Designing a minibinder against the helix-and-strand face of an Oceanotoga GNAT-family protein

A tryptophan stands out at this site. It sits on a target helix right after a phenylalanine, in a surface that mixes greasy side chains with scattered charges. The target is an acetyltransferase (GNAT) family protein from Oceanotoga, and the sequence used may be one domain of it.

Target sequence: MNHDFFNFDEYKLKILDKTDYEIIKNLYEKCSDYFILSSNTKASNEDINELLFKLPPNKTLEDKFIFGMFLKDNLIGVIDLIKNFPEKYEWIIGLFLIDPSKRKQGFGKMFHNKLLEFAKSNNAKSIRIGVIEENIDGIKFWENIGYKKTDEISMKIKNKNHIVDIMKLKL
Starting binder, 64 residues: VTLRLPADGRFSEEILRLLMEIAQERARSYRAGYLEYRRRKAARGEADDDDDEDWLDGYANARA

Predicted complex (target, then binder):
């Protein structure tokens, strides 16, 4: 709390849609570090299509919420959130990206807190994430806001093999 | 719809309901685009067999 100094008049939140494709593309281009870590490639148009449309099994677009955080009308972060997956009352974050120039300034925590308000109002009892083990800054972020590691798995992302930490936050 | 964050840092119940309504409208407006996305994946031979593993145990990654 003491470390979160925001001018709230400048921050806006939006449910992103197809009209935001180009500003999402601009943010993804700035986030090449993540895409190289996860996939050995820069972000592509397919990565944006996955943000907009990719769903886990047995879910529909009605279960998917794509939030954008704006500072002075610039998109600085996105969250891909899926309700009730893999089970009822547990929601999953599919992607959480912050503009590199805005990282480590408390924006991720503020953005995540807005996600929590929304998820709680819709009966979420926990949030699940997976974090690539090499993503040290990501792991520290999730731990600092209260997530706990519960498991790890091997998985392949775009032909790159990873160990992924499964972490959860009880609401 | 773009919502200014409230000064006290919390959304009202009315705003939280509005966000859900906006998300449902987005879902309805996206249905044709979703079907096209699925068609293109199938045409590339990228059926959804592998998606279950990607989603079950997360691909969420924050660089906050």

That tryptophan is target W142, beside F141. The binder's N-terminal loop runs along target strand residues Y11 to K14, its first helix covers I15, F65 and F118, and its C-terminal loop lies near F96 and G130. Structures and binding outcomes here are all computed, and nothing has been tested in the lab. Each mutant below is compared with the parent, meaning the best design so far.

With L3E, L19R, M20A and L56N in place, predicted binding falls far below the parent, which stays. In the parent, L3 pairs backbone to backbone with target L13, L19 packs on L13, I15 and F118, M20 on F65 and F118, and helix 2's L56 on F85. The mutant has no reliable modelled placement. Putting charge at greasy position 19 is a likely contributor, but the four mutations can't be separated.

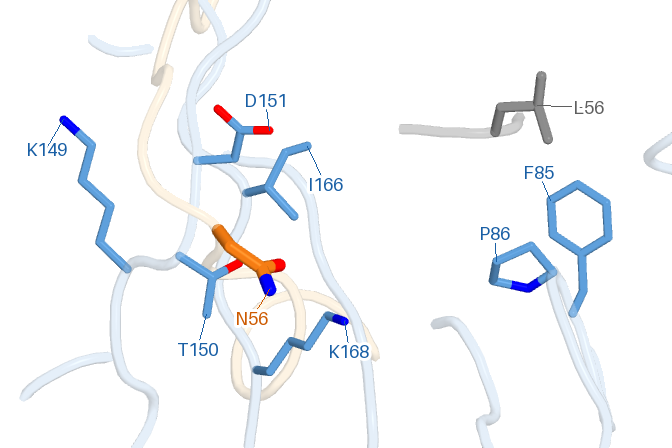
Close-up of L56N, with the old side chain gray, the new one orange and target residues including F85, P86 and D151 blue. These views use one predicted model apiece and draw its polar contacts as dashes; the text counts only contacts that most of the models share.

Curator note — with A60P and A64S in place, the binder plausibly binds the target about the same, so the parent stays. Both sit in the C-terminal loop. A60 packs on I93, G94 and I129 and pairs with the backbone of G130; P60 packs instead on V131, I132 and I157, with a backbone H-bond to target Y34. A64 leaves F141, and S64 only grazes R103, K104 and D137. Greasy contact gained at 60 may offset what is lost.

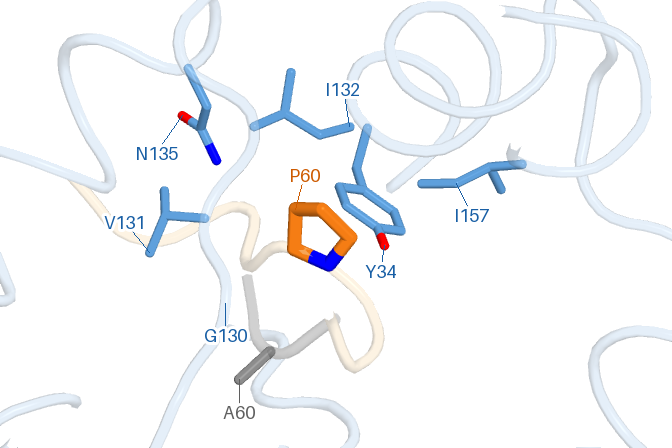
Close-up of A60P, with target residues Y34, G130, V131, I132 and I157 among those drawn.

If L16Y and A27I are engineered into this binder, the target is predicted to find it a far looser partner, and the parent is kept. Both residues are on helix 1: L16 packs on E117, F118 and S121, and A27 on L61 and E62. The model gives no trustworthy pose for the mutant. Both new side chains are bulkier and may crowd the helix, though neither is isolated.

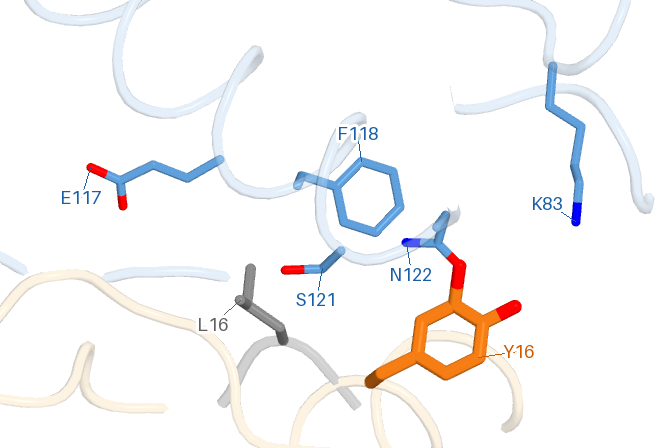
Close-up of L16Y beside target residues E117, F118, S121 and N122.

With L19M and A60E in place, predicted binding stays about level, and the parent is unchanged. M19 gives up L13 and I15, keeps F118 and adds F67. E60 has only light contact with target Y34, K54, G94 and L95. The whole pose shifts: the binder's T2, L3 and R4 lose K12, L13 and D9, while F11 reaches F6 and I22 reaches H3. M19 is still greasy, which suits its neighbors, but the contacts don't fully explain the tie.

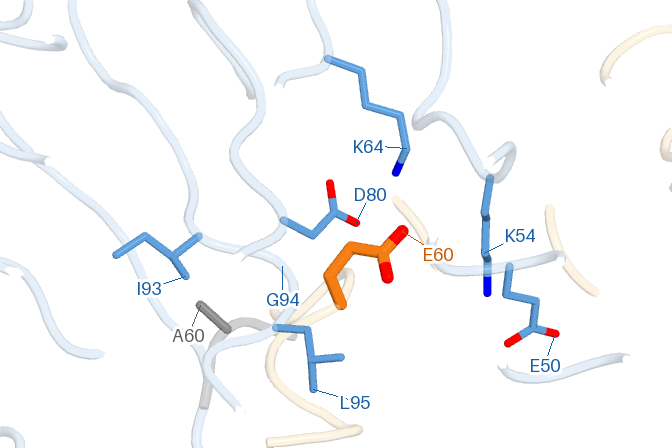
Close-up of A60E, with target residues K54, D80, G94 and L95 among those drawn.

Curator note — with R10K, A23G, A27Q and D57N in place, the binder plausibly binds the target worse, and the parent stays. Before the change, loop residue R10 packs on E117, helix 1's A23 on F65 and A27 on L61 and E62, and loop residue D57 on I153. The new contacts can't be read with confidence, so the cause remains open among the four.

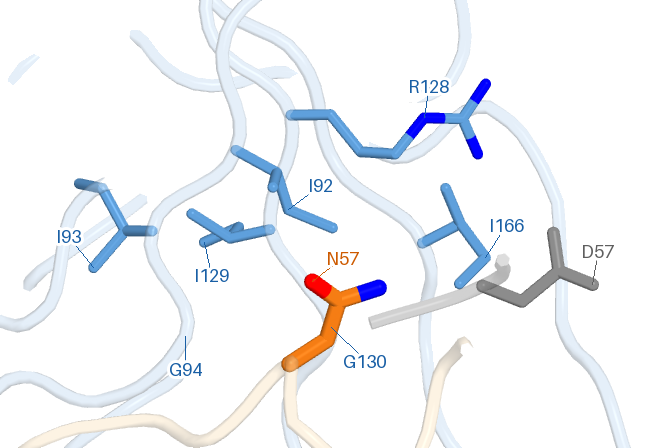
Close-up of D57N, with target residues R128, I129, G130 and I166 among those drawn.

If D54P and R63W are engineered into this binder, the target is expected to find it much the same partner; the parent stays. D54, on helix 2, only grazes M155 and K156, and P54 only grazes P57 and F85. In the C-terminal loop, R63 has a salt bridge with D33 and packs on target Y34 and R103. W63 loses the salt bridge but packs on Y34, R103, N135 and D137. The N-terminal loop also re-pairs, with V1 and L3 now on F5. The broad aromatic surface of W63 may make up for the lost charge pair.

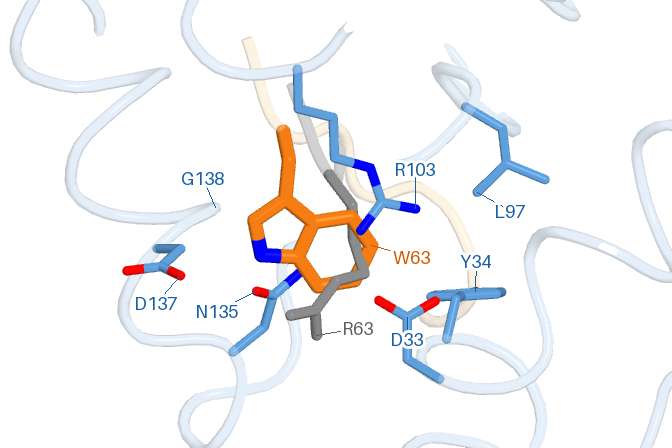
Close-up of R63W, with target residues D33, Y34, R103, N135 and D137 among those drawn.

With A27L and Y59N in place, predicted binding falls, and the parent is kept. L27 packs on L61 and E62 just as A27 does. In the C-terminal loop, Y59 has an H-bond to D80 and packs on G94 and L95, whereas N59 only skims target Y34, G94, L95 and G130. The loss of an aromatic ring at 59 is a reasonable suspect, but L27 is not cleared.

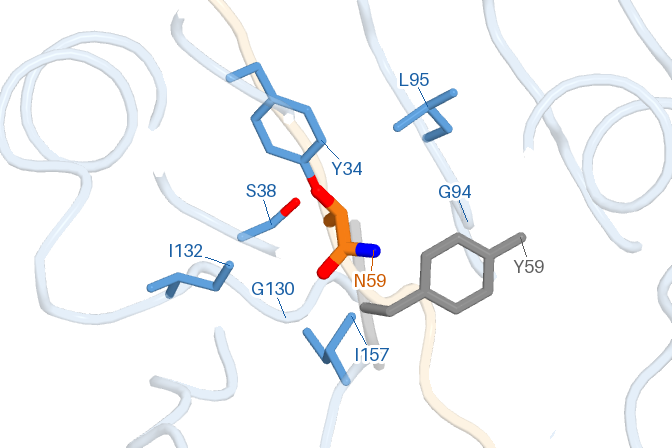
Close-up of Y59N, with target residues Y34, G94, L95 and G130 among those drawn.

Curator note — with L5A, F11V, L19F and Y59F in place, the binder plausibly binds the target far worse, leaving the parent as it was. L5 pairs with the backbone of Y11 and packs on Y11, L13, M69 and K114. F11 packs on K114, and its backbone H-bonds to E117. No dependable pose emerges for the mutant. Shrinking two greasy loop residues at once may cost contact, but L19F and Y59F change too.

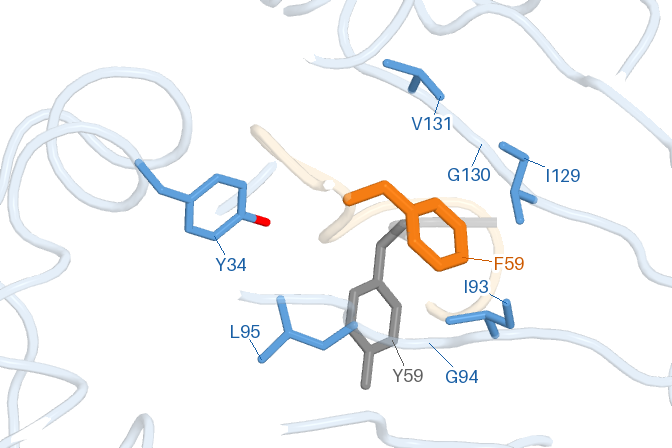
Close-up of Y59F, with target residues Y34, G94, L95 and G130 among those drawn.

If L16I, A27G, Y59L and N61D are engineered into this binder, the target is predicted to find it a looser partner, and the parent remains. N61, in the C-terminal loop, has H-bonds to target Y34 and to the backbone of I132, and pairs with the backbone of F96. The mutant's placement is too uncertain to show what D61 or the other three do. Turning a neutral amide into a negative charge may hurt, but that is only one of four candidates.

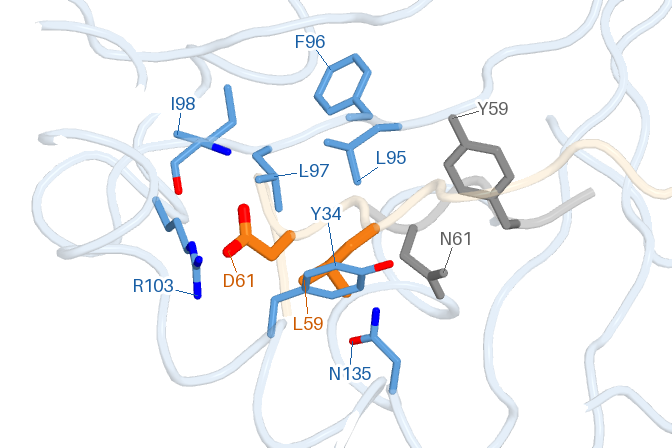
Close-up of N61D and Y59L, with target residues Y34, L95, F96, R103 and N135 among those drawn.

With G9W, R10K, A60S and R63Q in place, predicted binding falls, and the parent stays. W9 keeps the loop's backbone H-bond to K114. K10 and S60 make only light contact, and S60 loses the backbone pair with G130. Q63 has no salt bridge with D33 and no packing on target Y34. Losing that charge pair may matter here, since Q63, unlike W63, brings no broad packing in return.

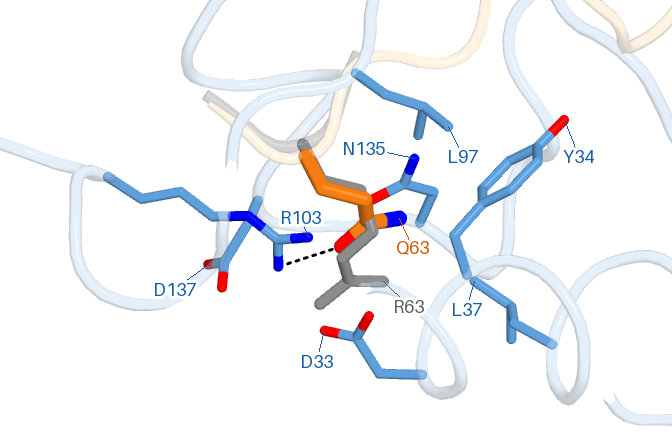
Close-up of R63Q, with target residues D33, Y34, R103 and D137 among those drawn.

Curator note — with L5I and D50N in place, the binder plausibly binds the target better, and this mutant becomes the parent. I5 keeps the backbone pair with Y11 and packs on F8, Y11 and M69, giving up L13 and K114. Residue 50, in the acidic loop before helix 2, has no steady target contact before or after. I5 stays greasy among greasy neighbors, but the contacts don't say why the mutant gains.

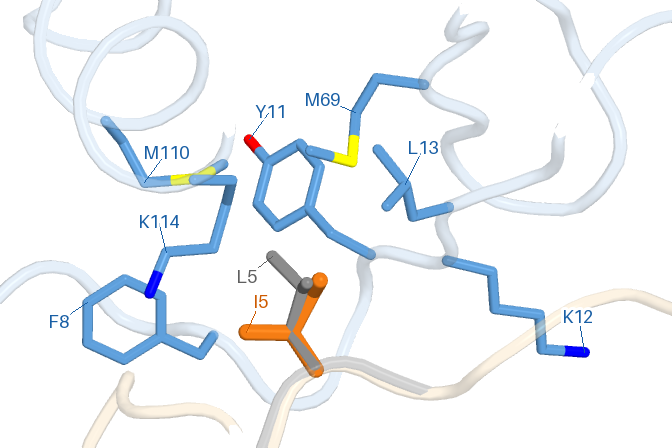
Close-up of L5I, with target residues F8, Y11, L13, M69 and K114 among those drawn.

If G9A and A64I are engineered into this binder, the target is predicted to find it a looser partner, so the parent holds. A9 keeps the backbone H-bond to K114. I64 packs on F96 and F141, but the backbone pair between A64 and K104 goes. Farther off, I5 trades F8 and M69 for L13, and L16 loses E117. The added greasy contact at 64 apparently doesn't cover these losses.

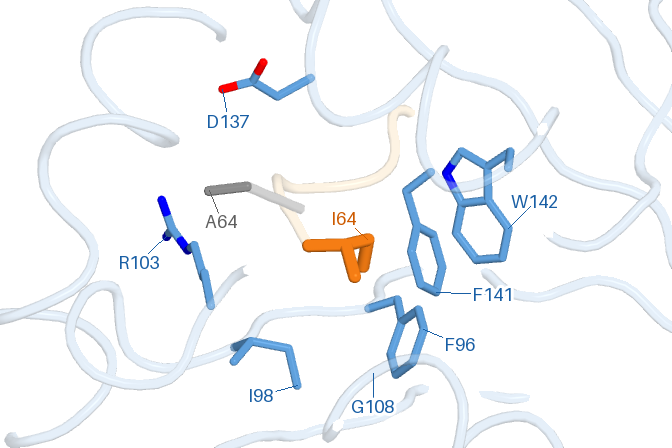
Close-up of A64I, with target residues F96, I98, F141 and W142 among those drawn.

With L3F and A23N in place, predicted binding rises, and this mutant is the new parent. F3 keeps the backbone pair with L13. On helix 1, N23 still packs on F65 and adds H-bonds to the backbone of E62 and K64. Elsewhere D57 gains a salt bridge with R128, while Q24 loses its H-bond to the backbone of E62. A polar side chain at 23 plausibly suits that exposed backbone, though L3F may share the credit.

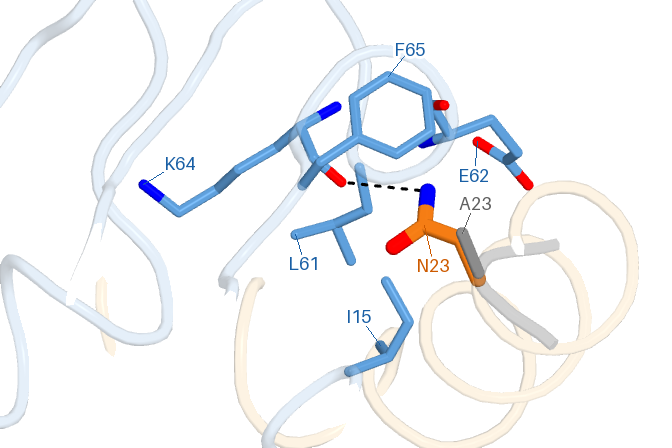
Close-up of A23N, with target residues I15, L61, E62, K64 and F65 drawn.

Curator note — with F3V and L16F in place, the binder plausibly binds the target worse, and the parent stays. V3 keeps the pair with L13, and F16 still packs on E117, F118 and S121. The visible losses lie elsewhere: L19 leaves L13, D57 loses its salt bridge with R128, and Y59 leaves I92. The contacts at the mutated positions don't explain the fall.

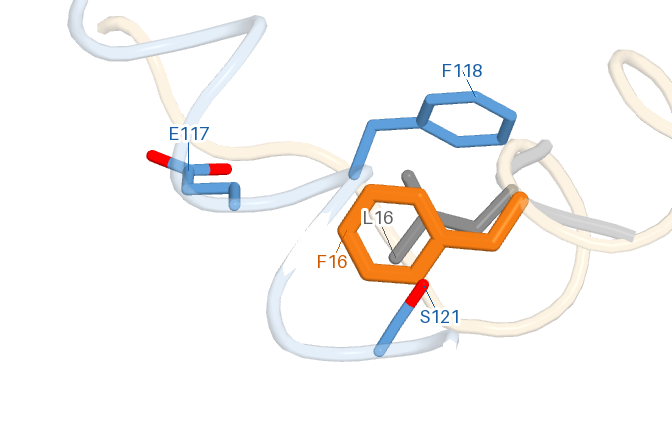
Close-up of L16F against target residues E117, F118 and S121.

If F3Y, F11Q, Y59S and R63Q are engineered into this binder, the target is expected to find it a looser partner; the parent is retained. Y3 and Q11 have no steady target contact, so the pair with L13 and the packing on L13 and K114 both vanish. S59 pairs with the backbone of G130 but leaves I92, I93 and G94. Q63 packs on target Y34 and R103 but loses the salt bridge with D137. Swapping greasy F11 for a polar side chain is one plausible cause among several.

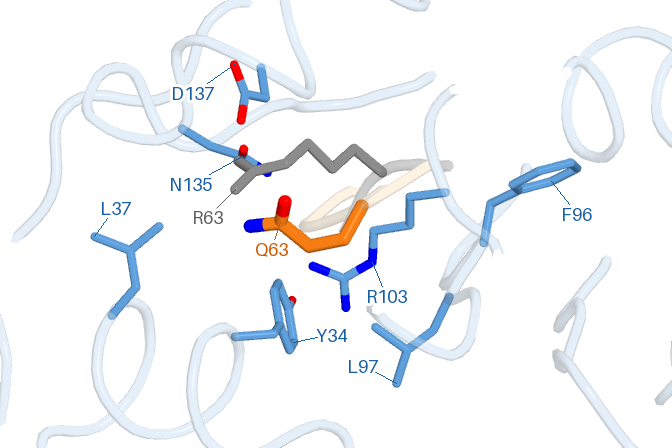
Close-up of R63Q in the later parent, with target residues Y34, F96, R103, N135 and D137 among those drawn.

With G9K, F11D, L19E and R31A in place, predicted binding falls far below the parent, which stays. F11 and L19 both sit against greasy target residues, and helix 1's R31 has a salt bridge with E62. The mutant can't be placed with confidence. Negative charge at 11 and 19 is a poor match for greasy surroundings, although the damage can't be assigned to either alone.

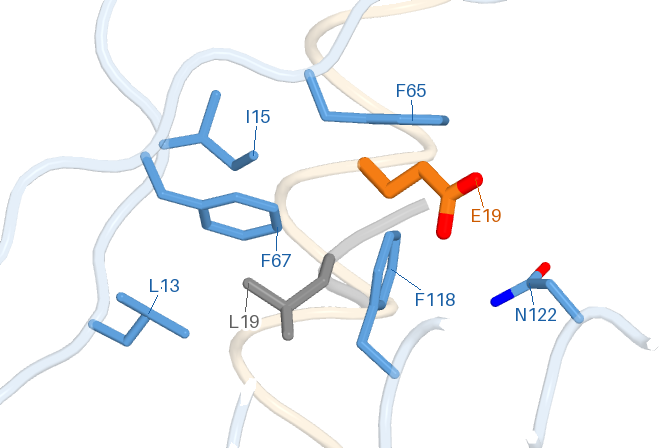
Close-up of L19E, with target residues L13, I15, F65 and F118 among those drawn.

Curator note — with S29R, Y30D, A60P and A64V in place, the binder plausibly binds the target better, and it becomes the parent. On helix 1, S29 only brushes K18, whereas R29 forms a salt bridge with D17. D30 keeps the H-bond to the backbone of K18 and the packing on D17 and K18, but leaves L52 and F53. P60 packs on I157, and V64 on F96, I98 and F141. The new pairing of opposite charges at 29 is a likely help, though not an isolated one.

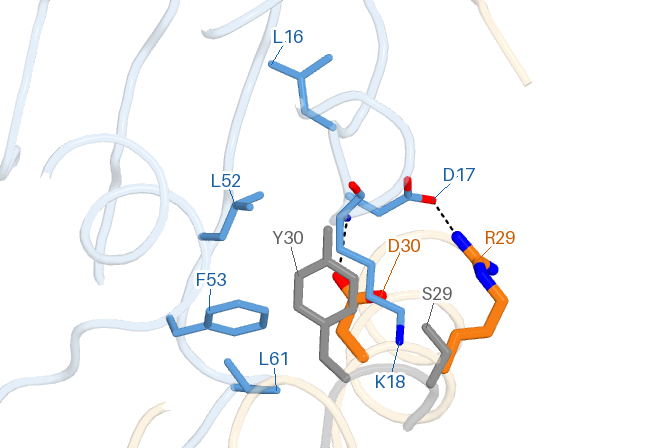
Close-up of Y30D and S29R, with target residues D17, K18, L52 and F53 among those drawn.

If R31H and D57N are engineered into this binder, the target is predicted to find it an essentially unchanged partner, and the parent stays. H31 touches L61 as lightly as R31 does. N57 loses the backbone H-bond to R128, keeps I153 and adds M155. L56 also gains P86, and Y59 gains K54. These small gains may balance the loss.

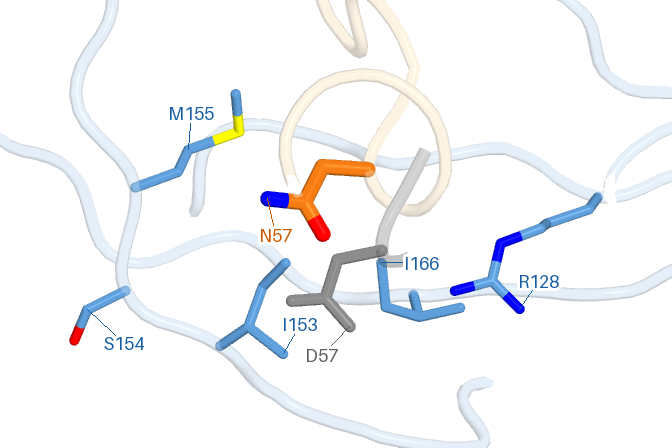
Close-up of D57N in the later parent, with target residues R128, I153 and M155 among those drawn.

The overall best is therefore the mutant that brought in S29R, Y30D, A60P and A64V, on top of L5I, D50N, L3F and A23N. It is predicted to bind far better than the starting design.

Best design: VTFRIPADGRFSEEILRLLMEINQERARRDRAGYLEYRRRKAARGEADDNDDEDWLDGYPNARV

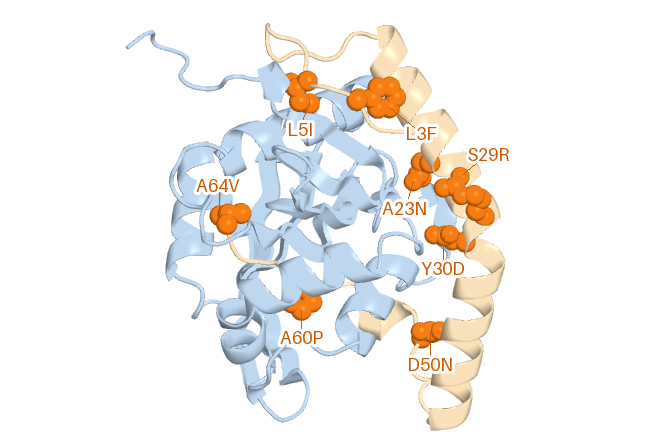
The whole complex, with the target pale blue, the binder pale orange and the side chains that differ from the start shown as orange spheres.

No mutation here is tested alone, so what this target wants from a binder is best read as what the predictions favor. Along the N-terminal loop, they favor greasy side chains at 3, 5 and 11, with F3 and I5 in the best design; the backbone pairs with target L13 and Y11 are worth protecting. On helix 1, position 19 wants a greasy side chain against L13, I15 and F118, and both mutants that put a charge there fall far. Leucine at 16 and alanine at 27 are the safe choices, since every replacement tried comes in a losing group. N23 suits the backbone of E62 and K64, and R29 suits the negative charge of D17.

In the C-terminal loop, keep Y59, because N, F, L and S all appear in losing groups. Proline is acceptable at 60, in one level and one improved mutant. A modest greasy residue, V64, fits near F96 and F141, while the larger I64 comes with a fall. Arginine at 63 can pair with D33; W63 holds level, but Q63 loses in both groups that carry it. Avoid charge at greasy contacts, and leave G9 and R10 alone unless a change can be tested by itself.